Biochemist: What are the target and the starting antibody?

The target is a YraN family protein from Bacteroidota: MDYRLYEKHAAAYLRNNHCEVLAENYRRSRTQIDVVARKNGVLIVAEVKYRKHGGLPEGLISHGQKERIHREIGPLMVKYHCNEWQLLLFFYRAKSFVPEIIDLEC

The starting Fv, numbered sequentially along each chain, is: VH: QVQLVQSGAEVKKPGESVKVSCKASGYTFTRSLMHWVRQAPGQGLEWMGWIYPFTGLTQYNEKFKGRVTITADKSTSTAYMELSSLRSEDTAVYYCARSRGGHQYWGQGTTVTVSS VL: DIQMTQSPSSLSASVGDRVTITCKASQNLGVELAWYQQKPGKAPKLLISSFPMRQSGVPSRFSGSGSGTDFTLTISSLQPEDFATYFCQQQKKYLLTFGQGTKVEIK

The predicted pose of the binder on its target:
């Protein structure tokens, strides 16, 4: 199963929920973000993870990865005129395209 | 639990500056926006700006351009809003606020009175 | 700037009444409007948001409707705790703007 199929599914999911997808596979300064989207002043940063055998979503995004993402959130909010943000994990299991969507805000 | 605790009431004269503090607890201060909103007596709400403490990046309402400065101290988890060249029409309750999804957390408000 | 105009500025109602408050925007918002409740001496409280990925608990008697420039908050059966001032807020542009408020008072 191509891991990129899940990334494409997450982007389509956001489009179907009235989000404007701004970038897929965003890369800047050693930071990688699977999907960047916007809905009406809210910046959405989405990370996609897949586990064949399931498991818990805890720890799927490392502290270091979150820090790198947070370095980009501010600049992205300014660029796309946002006044709020949300960091989402799209977690896919066992070849299912029904994700568990988890808000990663601390 | 999330708490936002603001500094006490201030009485100022026209032309002075005021600096209001907002101490945050119960969440990761650096990874959340802090907004400042004010409300003049008997009036609606007016958004002043936000800060992202992780980077120190800010955005301001153009109405306050040149008079408002929003800062954050990561070591104390405290945001500050400073408004200079005060006028009587700046008399208001000033709030800090954090929004997270469907939940909002507001400070208790700081009354600033500007009178000669 | 997007101007928000609420009506009425105040109304009187009894417990159990159906209450309707309107909000008109100077520009098309799509569906991107929020409603806040504020009691004297307290910070505002978010009641209704158009945020699509998350839904907080909102008492079922509160509902929002409308699109474009005309929006309505309805309280289907007014409760004693609902006597307050209500504000609309546009969520379309980063320069957040609020309506001037509608005070709901006990008749």
């Amino acid at each position: 199963m191509d891991y990129r199929l899940y990334e494409k599914h997450a982007a389509a999911y956001l489009r179907n929920n009235h989000c404007e997808v701004l970038a897929e596979n965003y890369r800047r300064s050693r930071t990688q973000i699977d999907v960047v989207a916007r809905k009406n002043g809210v910046l959405i940063v989405a990370e996609v993870k897949y586990r064949k055998h399931g498991g818990l979503p805890e720890g799927l995004i490392s502290h270091g990865q979150k820090e790198r993402i947070h370095r980009e959130i501010g600049p992205l909010m300014v660029k796309y005129h946002c006044n709020e943000w949300q960091l989402l994990l799209f977690f896919y299991r066992a070849k299912s395209f029904v994700p568990e969507i988890i808000d990663l805000e601390c | 639990q999330v708490q936002l605790v603001q500094s006490g009431a201030e009485v100022k004269k026209p032309g002075e500056s005021v600096k209001v503090s907002c101490k945050a607890s119960g969440y990761t201060f650096t990874r959340s926006l802090m907004h400042w909103v004010r409300q003049a007596p008997g009036q609606g709400l007016e958004w002043m700006g936000w800060i992202y403490p992780f980077t120190g990046l800010t955005q301001y309402n153009e109405k306050f351009k040149g008079r408002v400065t929003i800062t954050a101290d990561k070591s104390t988890s405290t945001a500050y809003m400073e408004l200079s060249s005060l006028r009587s029409e700046d008399t208001a309750v000033y709030y800090c606020a954090r929004s997270r999804g469907g939940h909002q957390y507001w400070g208790q408000g700081t009354t600033v009175t500007v009178s000669s | 700037d997007i101007q928000m105009t609420q009506s009425p500025s105040s109304l009187s109602a009894s417990v159990g009444d159906r209450v309707t408050i309107t909000c008109k925007a100077s520009q098309n918002l799509g569906v991107e409007l929020a409603w806040y409740q504020q009691k004297p001496g307290k910070a505002p409280k978010l009641l209704i948001s158009s945020f699509p990925m998350r839904q907080s608990g909102v008492p079922s008697r509160f509902s929002g409707s409308g699109s474009g420039t005309d929006f309505t908050l309805t309280i289907s059966s007014l409760q004693p705790e609902d006597f307050a001032t209500y504000f609309c807020q546009q969520q379309k542009k980063y320069l957040l703007t609020f309506g001037q408020g509608t005070k709901v008072e006990i008749k």

How does it sit?

Structural biologist: Heavy-chain R31, L33, W50, Y52, F54 and L57 cover the target's helical stretch from E67 to V78. Heavy-chain H35 and light-chain Y94 and L96 gather around target N83 in the following loop. Heavy-chain R100 reaches target E105, while light-chain E32 and F51 meet target N40 and V42. All structures and binding effects here come from computational prediction, not from experiments.

Biochemist: What happens with heavy-chain L57M and light-chain K93H?

Structural biologist: The leucine lies against target G74, P75 and V78, and the lysine grazes target N83. The pair is predicted to stabilize the complex and becomes the incumbent, the best design so far, on which the next variant is built and judged. Both new residues keep the old contacts, and light-chain E32 gains a salt bridge to target R38. Neither substitution can be credited alone.

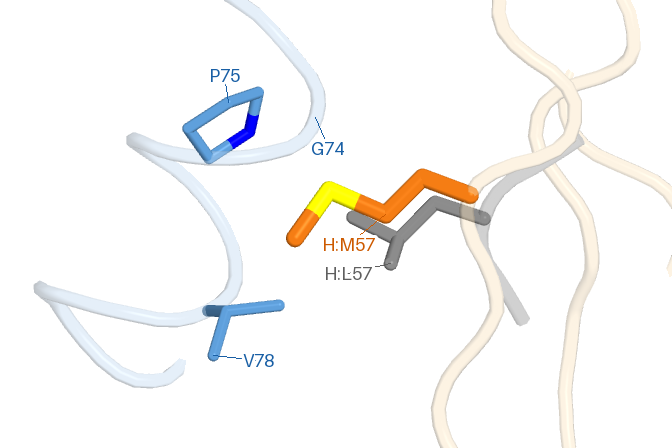
Heavy-chain L57M, with the old side chain gray, the new one orange, and target G74, P75 and V78 blue. Dashes in these pictures mark polar contacts in a single prediction; the discussion ignores those that don't recur across predictions.

Biochemist: And heavy-chain W50I with light-chain M53L?

Structural biologist: The tryptophan rests on target M77 and V78, the methionine on target L88. The predicted effect is negative, so the incumbent stays. Isoleucine only brushes V78, leucine has no lasting contact, and the antibody shifts. Losing the broad indole may leave the hydrophobic patch poorly covered, though either change could contribute.

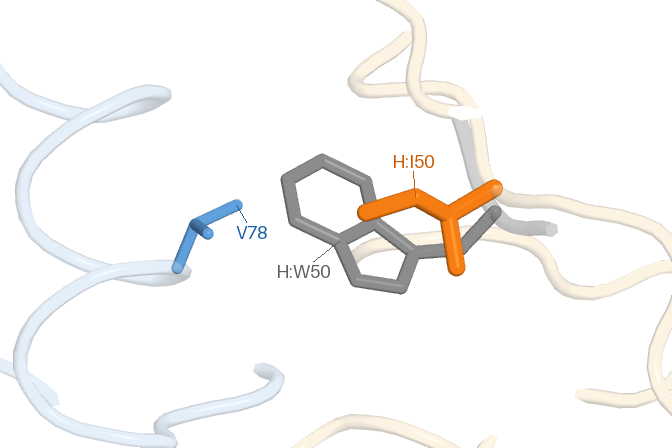
Heavy-chain W50I near target V78, with the old binder overlaid on the new pose.

Biochemist: What about heavy-chain M57T?

Structural biologist: That methionine spans target G74, P75 and V78. Threonine is predicted to stabilize the complex and is carried forward. It touches only G74, but heavy-chain Y52 now meets target M77, heavy-chain T55 meets target R71, and heavy-chain S99 hydrogen-bonds to target E84. The shorter side chain may let its neighbors settle against the helix.

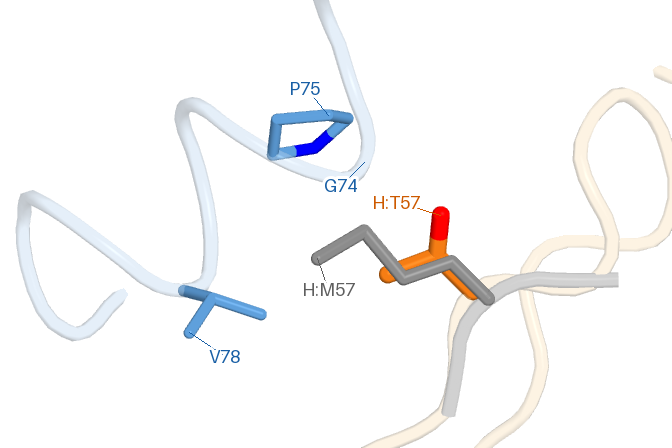
Heavy-chain M57T beside target G74, P75 and V78.

Biochemist: How does heavy-chain F54Q fare with light-chain Y94D?

Structural biologist: The phenylalanine lies across target E67, H70 and R71. The tyrosine leans on target H81, and its backbone hydrogen-bonds to target N83. This variant is predicted to destabilize the complex greatly. No reliable pose emerges, so blaming the loss of ring packing is only an inference.

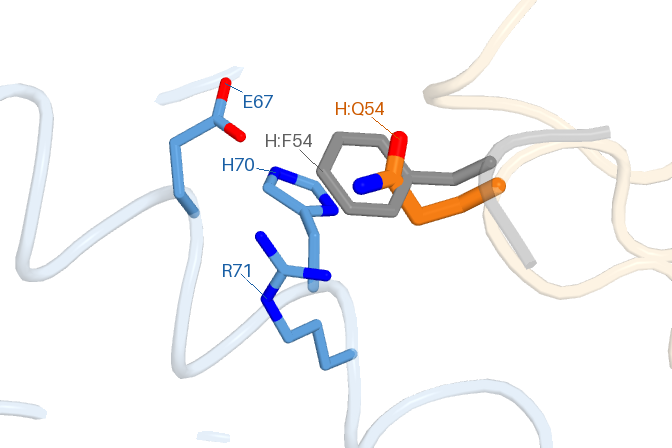
Heavy-chain F54Q overlaid on the earlier pose, with target E67, H70 and R71.

Biochemist: And light-chain Y94Q by itself?

Structural biologist: This replaces just the ring against target H81, and the predicted effect is strongly negative. Glutamine still touches H81 and even hydrogen-bonds to it, but the backbone bond to target N83 disappears. The ring probably helps hold that backbone in place.

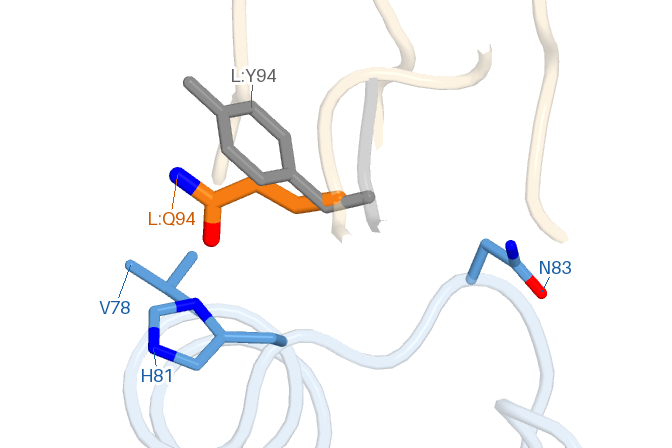
Light-chain Y94Q with target V78, H81 and N83.

Biochemist: What does light-chain E32Y do?

Structural biologist: The glutamate contacts target N40 and hydrogen-bonds to the backbone of target G41. Predicted stability is about unchanged, and the incumbent stays. Tyrosine keeps the N40 contact without the bond, suggesting that the bond is dispensable or that the ring compensates.

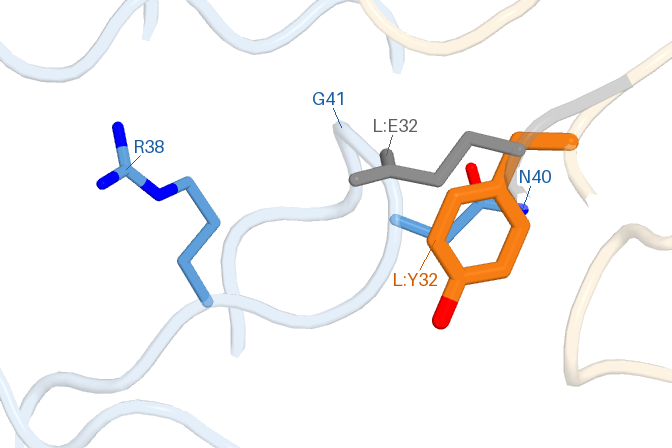
Light-chain E32Y with target R38, N40 and G41.

Biochemist: What about heavy-chain F54Y with light-chain F51Y?

Structural biologist: The heavy-chain ring covers target E67, H70 and R71, and the light-chain ring touches target V42. Strong destabilization is predicted. Heavy-chain Y54 keeps only H70, adding a hydrogen bond to it, while light-chain Y51 loses steady contact. A hydroxyl needs room and is costly to bury, which may upset either site.

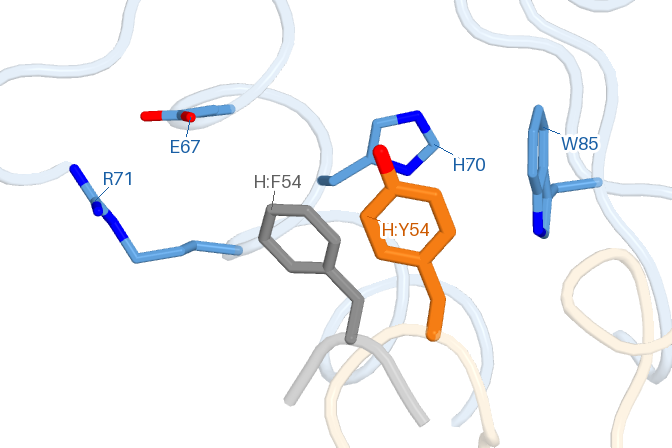
Heavy-chain F54Y with target E67, H70, R71 and W85.

Biochemist: And heavy-chain S99T?

Structural biologist: The serine hydrogen-bonds to target E84. The predicted effect is roughly neutral, and serine stays. Threonine scarcely reaches E84, but heavy-chain R100 gains a hydrogen bond to the backbone of target W85, perhaps offsetting the loss.

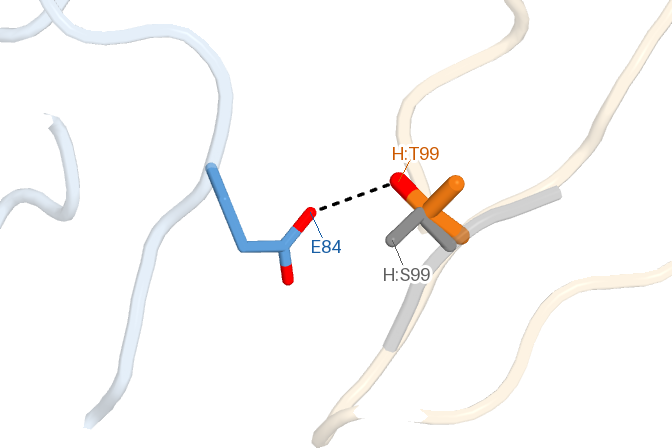
Heavy-chain S99T beside target E84.

Biochemist: How about heavy-chain S32N/Y52F?

Structural biologist: The serine has no regular target partner. The tyrosine hydrogen-bonds to target H70 and nestles against I73, G74, M77 and W85. Together the substitutions are predicted to destabilize the complex. Asparagine also lacks a partner, and phenylalanine retains only I73 and W85. The missing hydroxyl plausibly anchors the ring, although its role is not isolated.

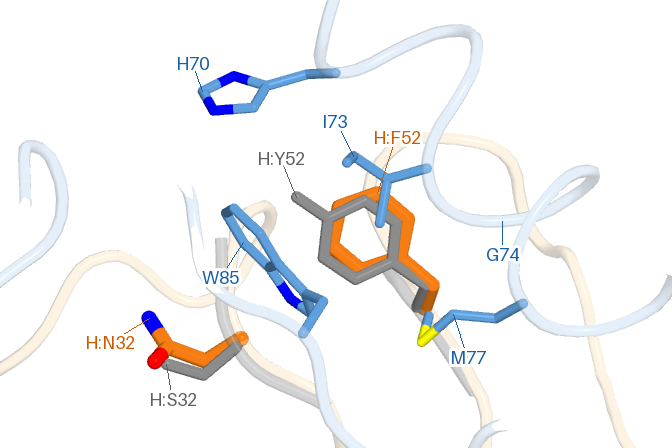
Heavy-chain S32N/Y52F with target H70, I73, G74, M77 and W85.

Biochemist: What comes of light-chain E32Y/Y94F?

Structural biologist: The glutamate meets target N40 and G41, the tyrosine target H81 and N83. Predicted stability hardly moves, and neither substitution is kept. Light-chain Y32 touches N40, while light-chain F94 preserves both the H81 packing and the backbone bond to N83. At this position the ring seems to matter more than its hydroxyl.

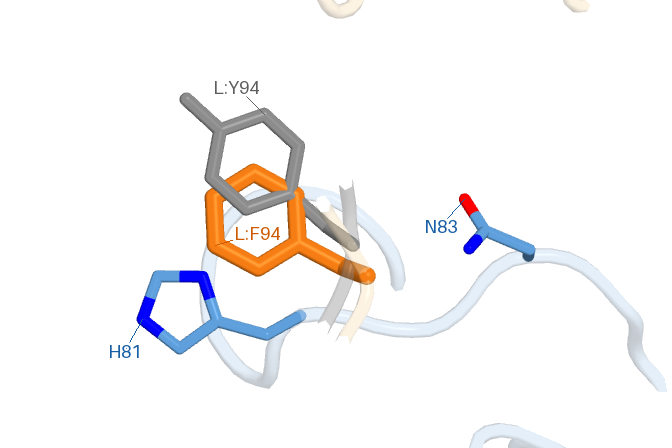
Light-chain Y94F beside target H81 and N83.

Biochemist: And heavy-chain F54G with light-chain L96Y?

Structural biologist: The phenylalanine sits on target E67, H70 and R71, the leucine on target N83. The predicted effect is negative. Tyrosine still meets N83, but glycine makes no lasting contact. Heavy-chain R31 gains a salt bridge to E67 and a hydrogen bond to H70, which may only partly replace the ring's packing.

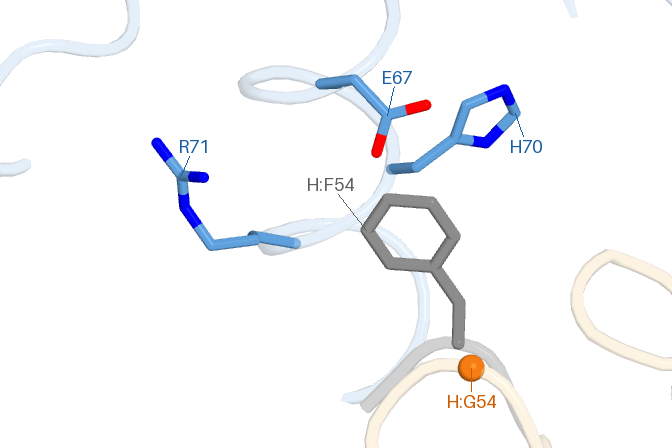
Heavy-chain F54G with target E67, H70 and R71.

Biochemist: What about light-chain F51L/L96V?

Structural biologist: The old residues touch target V42 and N83, respectively. The pair is predicted to destabilize the complex severely. The new leucine loses V42 and the valine only skims N83, though the backbone of light-chain H93 gains a hydrogen bond there. One or both smaller side chains probably lack the necessary reach.

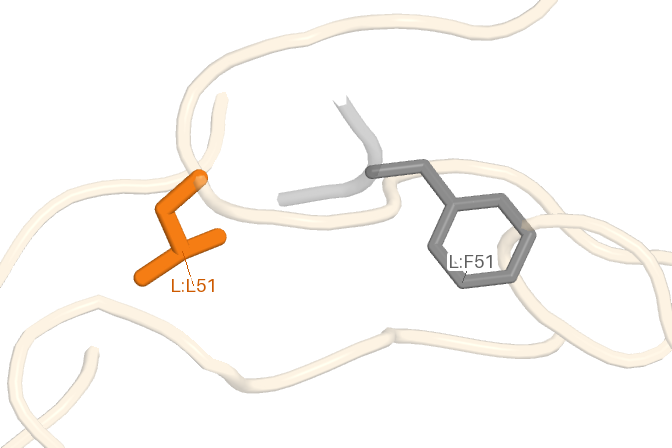
Light-chain F51L, with the old binder overlaid on the new pose and no target residue close enough to draw.

Biochemist: How does heavy-chain L33R/Q59W fare?

Structural biologist: The leucine is tucked against target M77 and N83, while the glutamine grazes target V78. The predicted effect is strongly negative. The antibody cannot be placed reliably, so contacts offer no explanation. Crowding by either larger residue, or a charge beside M77, is a possible cause.

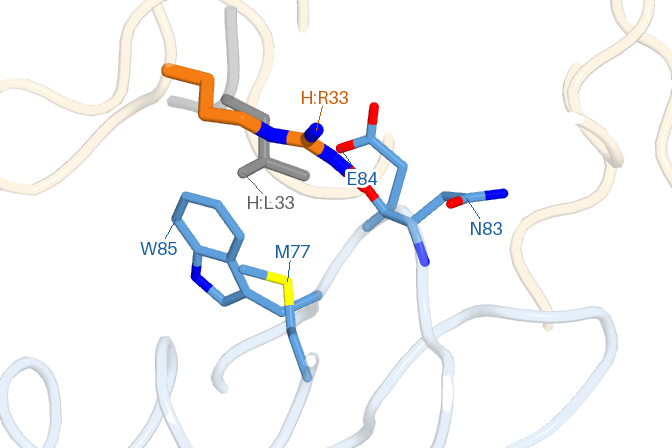
Heavy-chain L33R with target M77, N83, E84 and W85.

Biochemist: And heavy-chain W50F/R100D?

Structural biologist: In the incumbent, the tryptophan covers target M77 and V78 and hydrogen-bonds to N83. The arginine lies along target W85 and E105, bonds to the E105 backbone and forms a salt bridge with D103. A large destabilization is predicted. Phenylalanine touches M77 and N83 without the hydrogen bond, aspartate merely brushes target E84, and light-chain Y94 loses its bond to N83. Reversing the charge near acidic target residues is a likely cost, possibly compounded by the smaller ring.

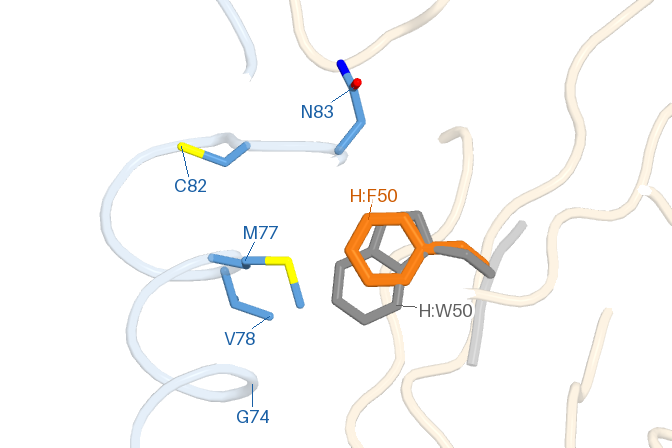
Heavy-chain W50F with target G74, M77, V78, C82 and N83.

Biochemist: What happens with heavy-chain Y52H and light-chain Y94L?

Structural biologist: The heavy-chain tyrosine engages target H70, I73, G74, M77 and W85, the light-chain one target H81 and N83. The predicted effect is sharply negative. In a shifted pose, histidine keeps only M77. Leucine contacts target H81, C82 and N83, but its backbone bond moves to H81. Either large ring may help set the antibody's position.

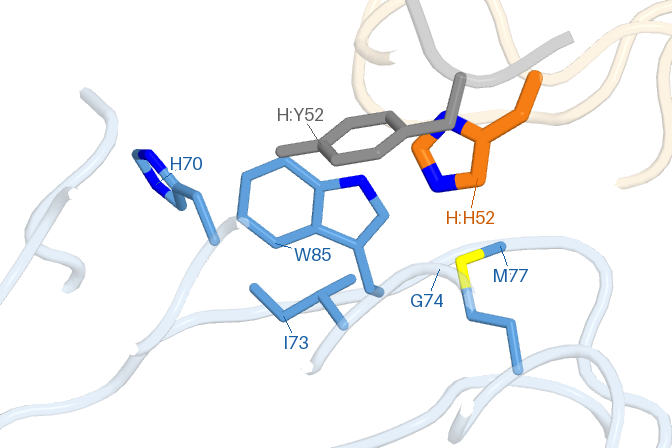
Heavy-chain Y52H with target H70, I73, G74, M77 and W85.

Biochemist: How about light-chain P52L/Y94E?

Structural biologist: The proline rests against target K39, and the tyrosine holds target H81 and N83. This variant is predicted to destabilize the complex greatly, and its pose is too uncertain to read. Given light-chain Y94Q, losing the aromatic ring is the likelier cause.

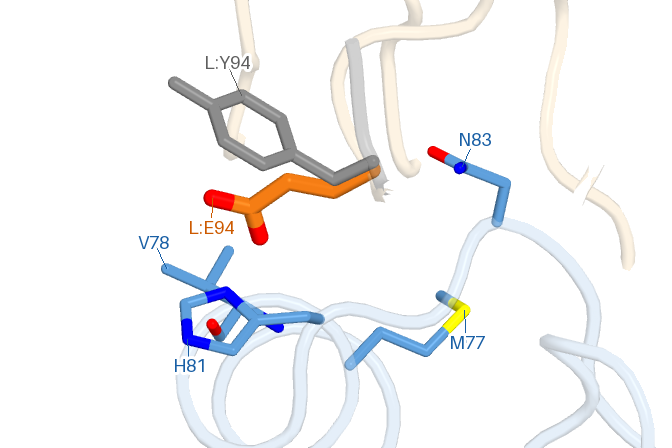
Light-chain Y94E overlaid on the earlier pose, with target M77, V78, H81 and N83.

Biochemist: And light-chain P52Q?

Structural biologist: Replacing the proline beside target K39 leaves predicted stability much the same, so the incumbent stands. Glutamine finds no steady partner, while heavy-chain R100 gains a hydrogen bond to the backbone of target W85. The K39 contact appears expendable.

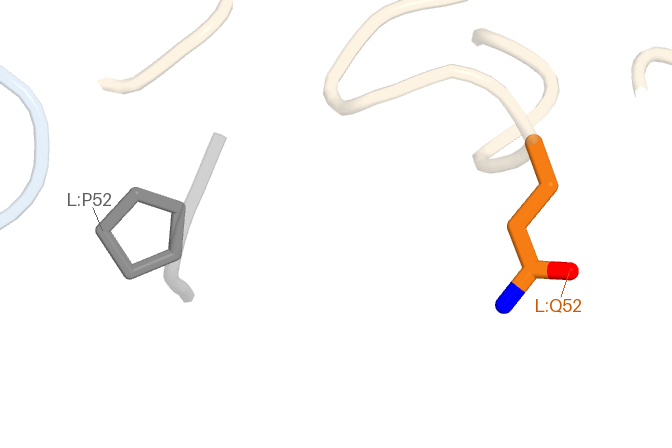
Light-chain P52Q, with the old binder overlaid on the new pose and no target residue close enough to draw.

Biochemist: Which design is best overall?

Structural biologist: The one carrying heavy-chain L57T, reached through methionine, and light-chain K93H. It is predicted to form a more stable complex than the start, with moderate confidence in the interface.

Its sequence is: VH: QVQLVQSGAEVKKPGESVKVSCKASGYTFTRSLMHWVRQAPGQGLEWMGWIYPFTGTTQYNEKFKGRVTITADKSTSTAYMELSSLRSEDTAVYYCARSRGGHQYWGQGTTVTVSS VL: DIQMTQSPSSLSASVGDRVTITCKASQNLGVELAWYQQKPGKAPKLLISSFPMRQSGVPSRFSGSGSGTDFTLTISSLQPEDFATYFCQQQKHYLLTFGQGTKVEIK

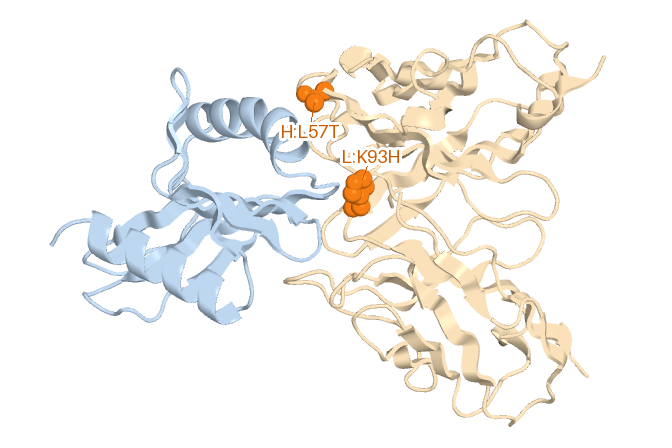
The final complex, with the target pale blue, the binder pale orange, and side chains that differ from the start as orange spheres.

Biochemist: What does this target want from a binder?

Structural biologist: The predictions favor aromatic cover along the helical stretch: heavy-chain W50 on target M77 and V78, heavy-chain Y52 with its hydroxyl on target H70, and heavy-chain F54 across target E67 to R71. Beside them, they favor leucine at heavy-chain 33 and the compact threonine at heavy-chain 57. Heavy-chain R100 supplies a positive charge for target D103 and E105. Light-chain 94 appears to need tyrosine or phenylalanine against target H81, with its backbone bonded to N83, while light-chain F51 and L96 reach target V42 and N83.

Light-chain 32 and 52 and heavy-chain 99 tolerate some change. The predictions disfavor shrinking the central rings, adding hydroxyls to both contacting phenylalanines, making heavy-chain 100 acidic, or crowding heavy-chain 33 and 59. Most of those warnings rest on paired substitutions. The best supported is to avoid trading the ring at light-chain 94 for a flexible polar side chain.